Side-chain replacements in a nanobody against elongation factor 1-beta

The site on elongation factor 1-beta from a TACK group archaeon mixes acidic and basic side chains with a few nonpolar ones, across strands and loops. A binder must cover the nonpolar surface without stranding the charges beside it. All structures and binding changes described here were computed predictions, not measurements.

Target sequence: MKDLSVIIMGKMVIRYKIFPIDININLQTIYDEIKQKLAGLAEVGQFKTEPIAFGLSALILDIRVDDNVDIDSIESTIKESKNVSELEVIASTKV

Starting nanobody: QVQLQESGGGLVQPGGSLRLSCAASGTDSSTDNMGWYRQAPGKERELVASIFSFLSPDYAESVEGRFTISRDNVKNTLYLQMNSLKPEDTAMYYCRDFDSGSWGQGTQVTVSS

Here is the predicted structure of the unmutated complex.
């Protein structure tokens, strides 16, 4: 009997809040950089921002990954951007 | 608290179509991220389709190309259009709000000759 079992991997959806280092930073630029760096590792959602205060907005980033992907690698990749000051996990959901 | 009510299930012949609805009500918490699951007798509940506001819809391999998830933001209602139904699609169908973790009570779909 041929074993046709494919490990059916679940996925996670993680919502990050990403703060720029400066209110003058274009959040679209951060988004585009992250999307490029995560290509092949995770699905990056559409561009979304959230006003915080005092003219500052945060990038809201939804990521969909297979369960076997190392989340620390995703977060390290996001933190590699020189324009990112802080990263928060708002939610994570196993789908 | 989010409350979910499924409807639209029923008995249909193979090859037929059904559209399931899930009406969401409750507090002002977001219901942007929702999914459809199904559970056949003796099996675990499995994801059928999911929609997240800023991600592409995702489908189980067994239903891709036949089912379409969609959402009406004005009515706060999630839909599952099910085409080319097969006997193996027979199950109780549940909607889930991912943000609150709430489940609906389910609607039965039976595909039989």

Numbering runs sequentially along each chain and follows no antibody scheme. Each trial was compared with the parent, the best design up to that point.

The first trial, S50A, removed the hydroxyl from a CDR2 serine that grazed the target's Arg64 and Val95. The predicted outcome was a large loss of binding. The variant had no reliable docked position, a result that such faint contacts did not explain.

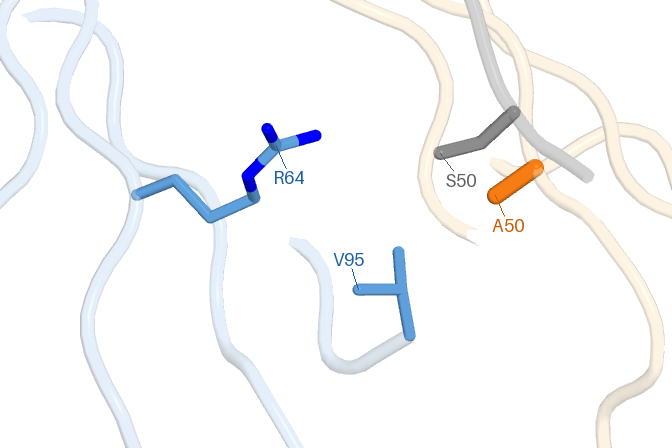
S50A beside target Arg64 and Val95, with the old side chain gray, the new one orange and target residues blue. The close-ups each come from a single predicted structure, whose polar contacts are dashed; the text follows the consensus of the predictions, so the two can differ.

S50W put a bulky indole in place of the same serine, next to target Arg64 and Val95. Binding was predicted to weaken greatly, and again no dependable complex emerged. Since smaller and larger residues fared alike, the position may need both serine's size and its hydroxyl.

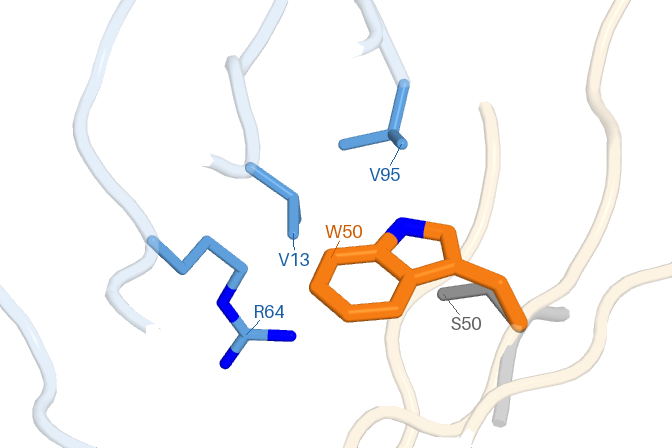
S50W with target Val13, Arg64 and Val95.

D58V replaced a CDR2 aspartate that formed a salt bridge with the target's Lys11 and lay against its Arg64. The binder was expected to bind far less tightly, and it could not be placed with confidence. Valine probably left these two basic residues without a countercharge.

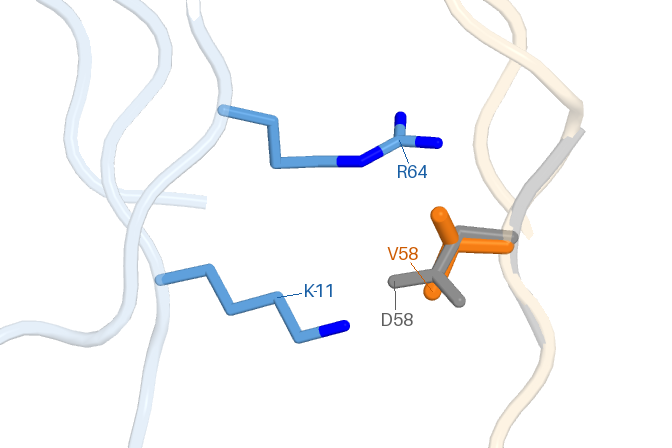
D58V laid onto the earlier design's pose, with target Lys11 and Arg64.

F98I altered the CDR3 phenylalanine that rested on target Thr93 and Val95. It yielded a binder predicted to grip far less firmly than the parent. The docking was uncertain. Isoleucine is also nonpolar, so the flat ring may have mattered more than hydrophobicity alone.

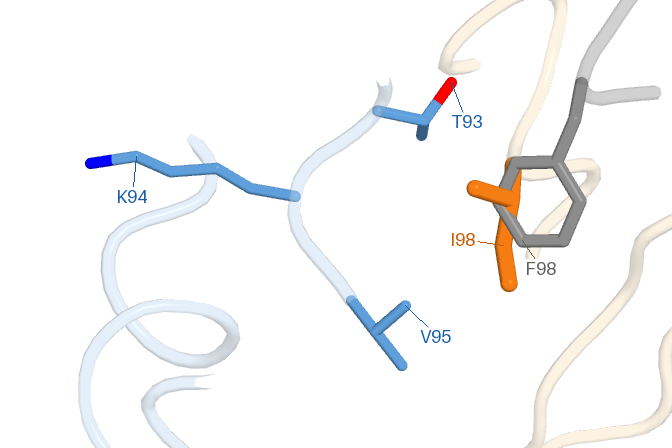
F98I with target Thr93, Lys94 and Val95.

D58P and F98H together changed the binder's partner for target Lys11 and its ring on target Thr93 and Val95. The variant showed sharply reduced binding in the model, with no trustworthy placement. Losing the charge could have sufficed, as D58V suggested, so histidine could not be judged separately.

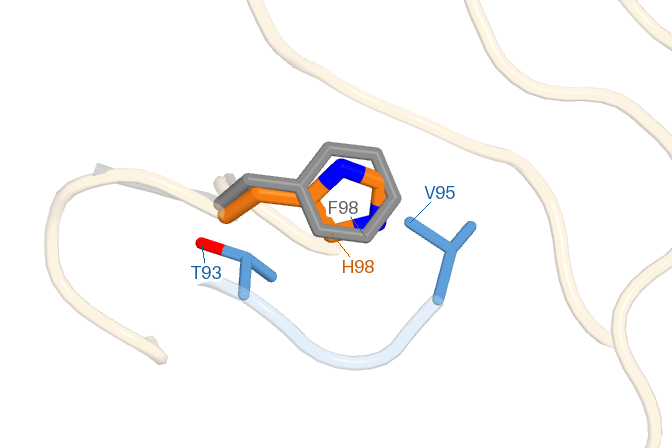
F98H laid onto the earlier design's pose, with target Thr93 and Val95.

The next trial paired F52W, at a CDR2 ring lying on target Val13 and Val95, with S100T, at a CDR3 serine without lasting contact. This binder was predicted to grip better and became the parent. Trp52 met the same valines, Thr100 stayed clear, and the binder's Ser56 gained a hydrogen bond to target Glu43. The larger ring may have covered the valines more fully, although this trial did not separate the replacements.

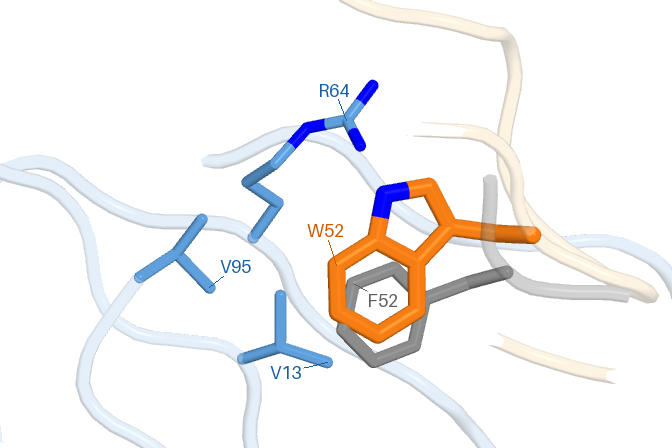
F52W with target Val13, Arg64 and Val95.

G101E added an acidic side chain at a CDR3 glycine that made no steady contact. The outcome was a predicted gain in binding, and the replacement was kept. Glu101 only brushed target Thr93, too little to account for the gain.

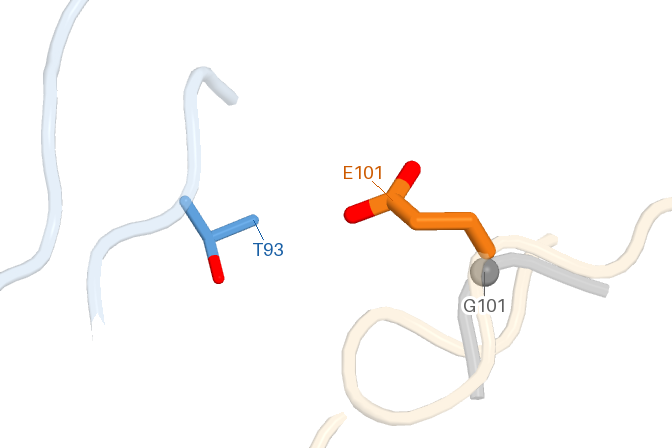
G101E with target Thr93.

W52F restored the smaller ring over target Val13 and Val95. Predicted binding weakened relative to the parent. Phe52 reached both valines, but the binder's Ser56 lost hydrogen bonds to target Glu43 and Arg64. This reversal isolated a benefit of tryptophan, which perhaps helped seat the rest of CDR2, and Trp52 stayed.

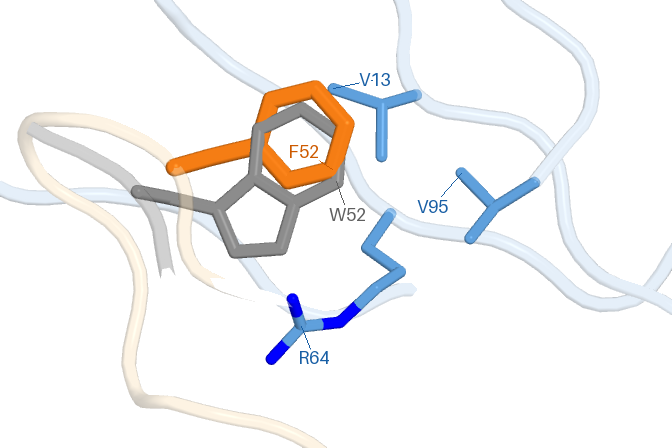
W52F with target Val13, Arg64 and Val95.

F54S removed a CDR2 ring that lay against target Gln46 and Lys48, at a residue joined to Gln46 by a backbone-to-backbone hydrogen bond. The binder was expected to bind about as tightly, and the parent was retained. Ser54 kept that bond and added one to target Asp62, while the binder's Ser56 lost a backbone bond to target Glu43. The new polar contact may have offset the losses.

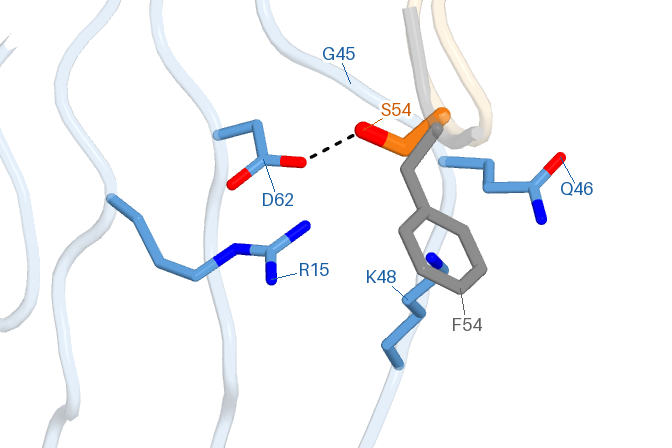
F54S with target Arg15, Gly45, Gln46, Lys48 and Asp62.

S53E and F54W changed a serine that skimmed target Gln46 and the adjacent ring on target Gln46 and Lys48. They yielded a binder predicted to grip more firmly, and both were carried forward. Trp54 preserved the phenylalanine's contacts, while Glu53 lightly touched target Arg15. A favorable charge or a broader ring could have helped, but neither was tested alone.

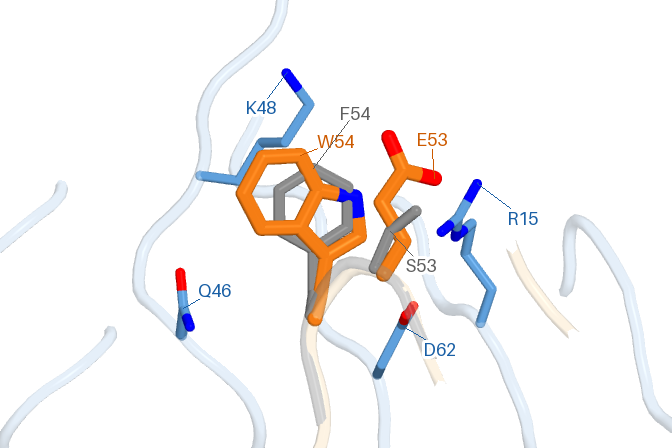
S53E and F54W with target Arg15, Gln46, Lys48 and Asp62.

L55Y and S56G altered the middle of CDR2. Leu55 nestled among target Val13, Glu43, Gly45, Asp62 and Arg64, and Ser56 bonded to Glu43 and Arg64 through both backbone and side chain. The variant showed much poorer predicted binding and no reliable docking. Tyrosine may have crowded the site, or glycine may have loosened the loop.

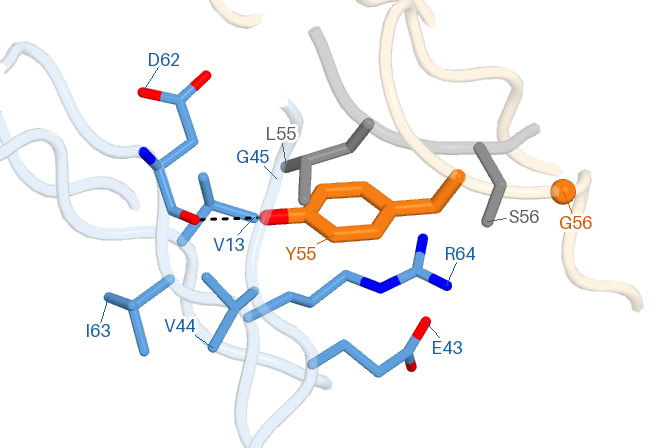
L55Y and S56G with target Val13, Glu43, Val44, Gly45, Asp62, Ile63 and Arg64.

S56V changed only the serine bonded to target Glu43 and Arg64. This binder was predicted to grip worse. Val56 retained just the backbone bond to Arg64, suggesting that a branched, nonpolar group suited this charged spot poorly.

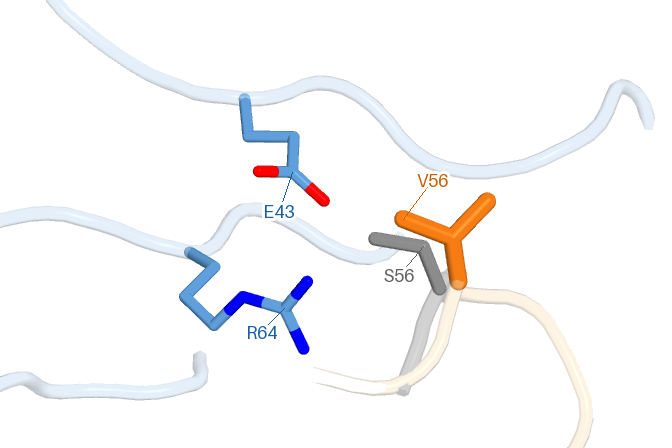
S56V with target Glu43 and Arg64.

S56Y offered target Glu43 and Arg64 a hydroxyl on a much longer side chain than the serine that had engaged them. The predicted outcome was a large loss of binding. Again only the backbone bond to Arg64 survived. The ring probably took up too much room and held its hydroxyl out of reach.

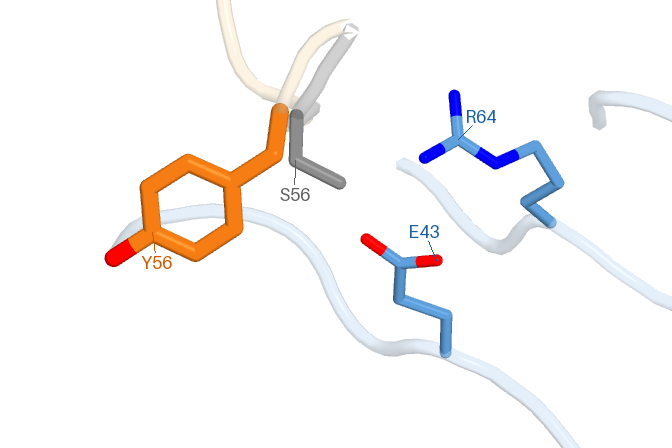
S56Y with target Glu43 and Arg64.

W54L exchanged the indole on target Gln46 and Lys48 for a smaller aliphatic group. Predicted binding improved, and this variant became the parent. Leu54 kept the backbone bond and lay against target Gln46 and Asp62. The binder's Glu53 gained a salt bridge with target Lys48 and its Phe98 settled onto target Thr93, although Ser56 lost two hydrogen bonds. Leucine's fit and the new ion pair plausibly outweighed that cost.

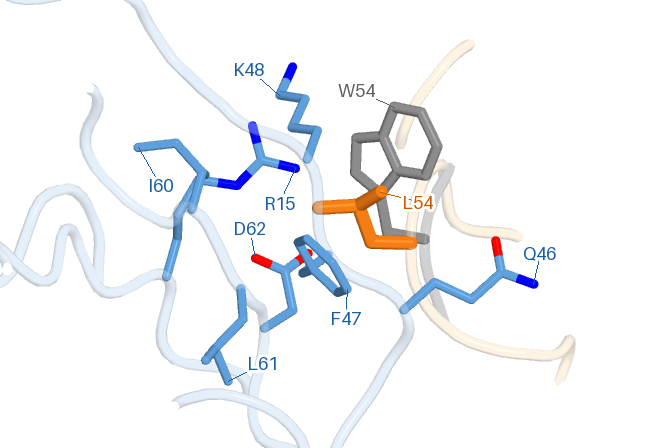
W54L with target Arg15, Gln46, Phe47, Lys48, Ile60, Leu61 and Asp62.

F98Y added a hydroxyl to the ring on target Thr93 and Val95, while E101G removed the glutamate that brushed Thr93. The binder was expected to bind about as tightly, so neither was adopted. Tyr98 touched Thr93 but not Val95, and Gly101 had no lasting contact. Tyrosine seemed tolerated, though opposing effects could have cancelled.

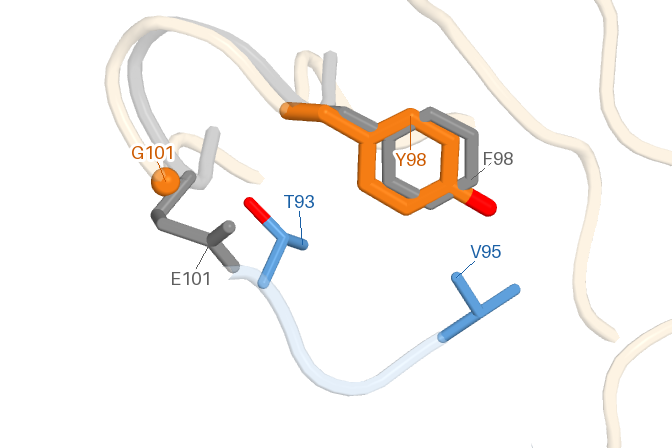
F98Y and E101G with target Thr93 and Val95.

N33M replaced a CDR1 asparagine that grazed target Arg15, and L54F replaced the leucine against target Gln46 and Asp62. The pair yielded a binder predicted to grip far less firmly. Met33 made no steady contact, and Phe54 lay on target Gln46 and Lys48. The binder's Ser56 regained a bond to target Arg64, but Asp58 lost contact with that arginine and Arg96 lost its bond to target Lys94. These distant changes suggested a shifted binder, for which either replacement could have been responsible.

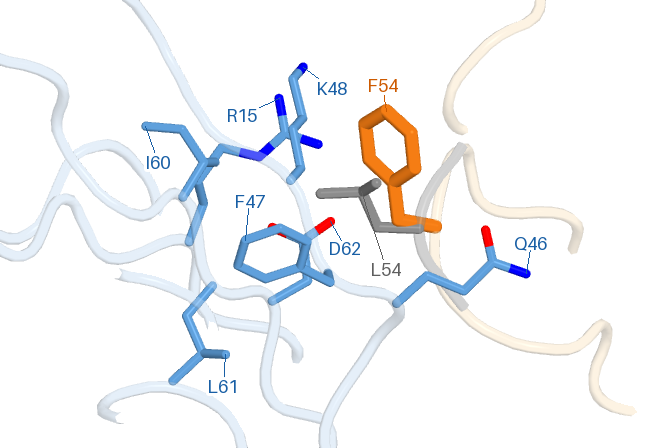
L54F with target Arg15, Gln46, Phe47, Lys48, Ile60, Leu61 and Asp62.

R96S shortened the CDR3 arginine that hydrogen-bonded to the backbone of target Lys94. The variant showed reduced predicted binding. Ser96 was apparently too short to reach the target, and a new contact between the binder's Trp52 and target Thr93 did not compensate.

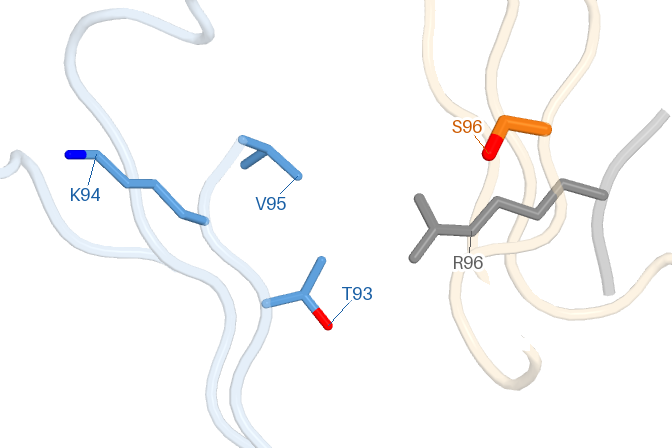
R96S with target Thr93, Lys94 and Val95.

The best design was therefore the W54L variant, which differed from the start by F52W, S53E, F54L, S100T and G101E. It had a confidently modelled interface and was predicted to bind far better than the starting nanobody.

Final sequence: QVQLQESGGGLVQPGGSLRLSCAASGTDSSTDNMGWYRQAPGKERELVASIWELLSPDYAESVEGRFTISRDNVKNTLYLQMNSLKPEDTAMYYCRDFDTESWGQGTQVTVSS

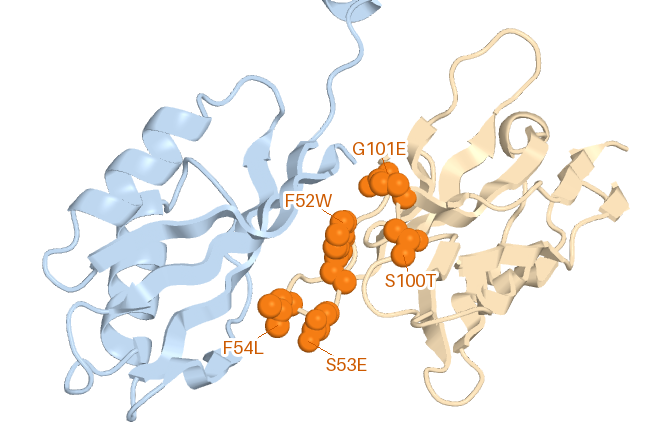
The whole final complex, with the target pale blue, the binder pale orange and side chains that differ from the start as orange spheres.

Overall, the predictions favored an interface carried by CDR2, with nonpolar cover for the target's valines and acidic partners for its basic residues. On the binder, the cover came from tryptophan at 52 over target Val13 and Val95, leucine at 55 beside Val13, and a phenyl ring at 98 on target Thr93 and Val95. Framework Leu47, which was never varied, also touched Val95. The binder's Asp58 paired with target Lys11, and its Glu53 with target Arg15 and Lys48.

The predictions also favored leucine over tryptophan at binder position 54, whose backbone bonded to target Gln46, along with small polar serines at 50 and 56 and a long hydrogen-bond donor at 96. Glu101 was preferred for unclear reasons, and Thr100 had no demonstrated role. The changes to avoid were alanine or tryptophan at 50, valine or tyrosine at 56, loss of the charge at 58, a short side chain at 96 and isoleucine in place of the ring at 98.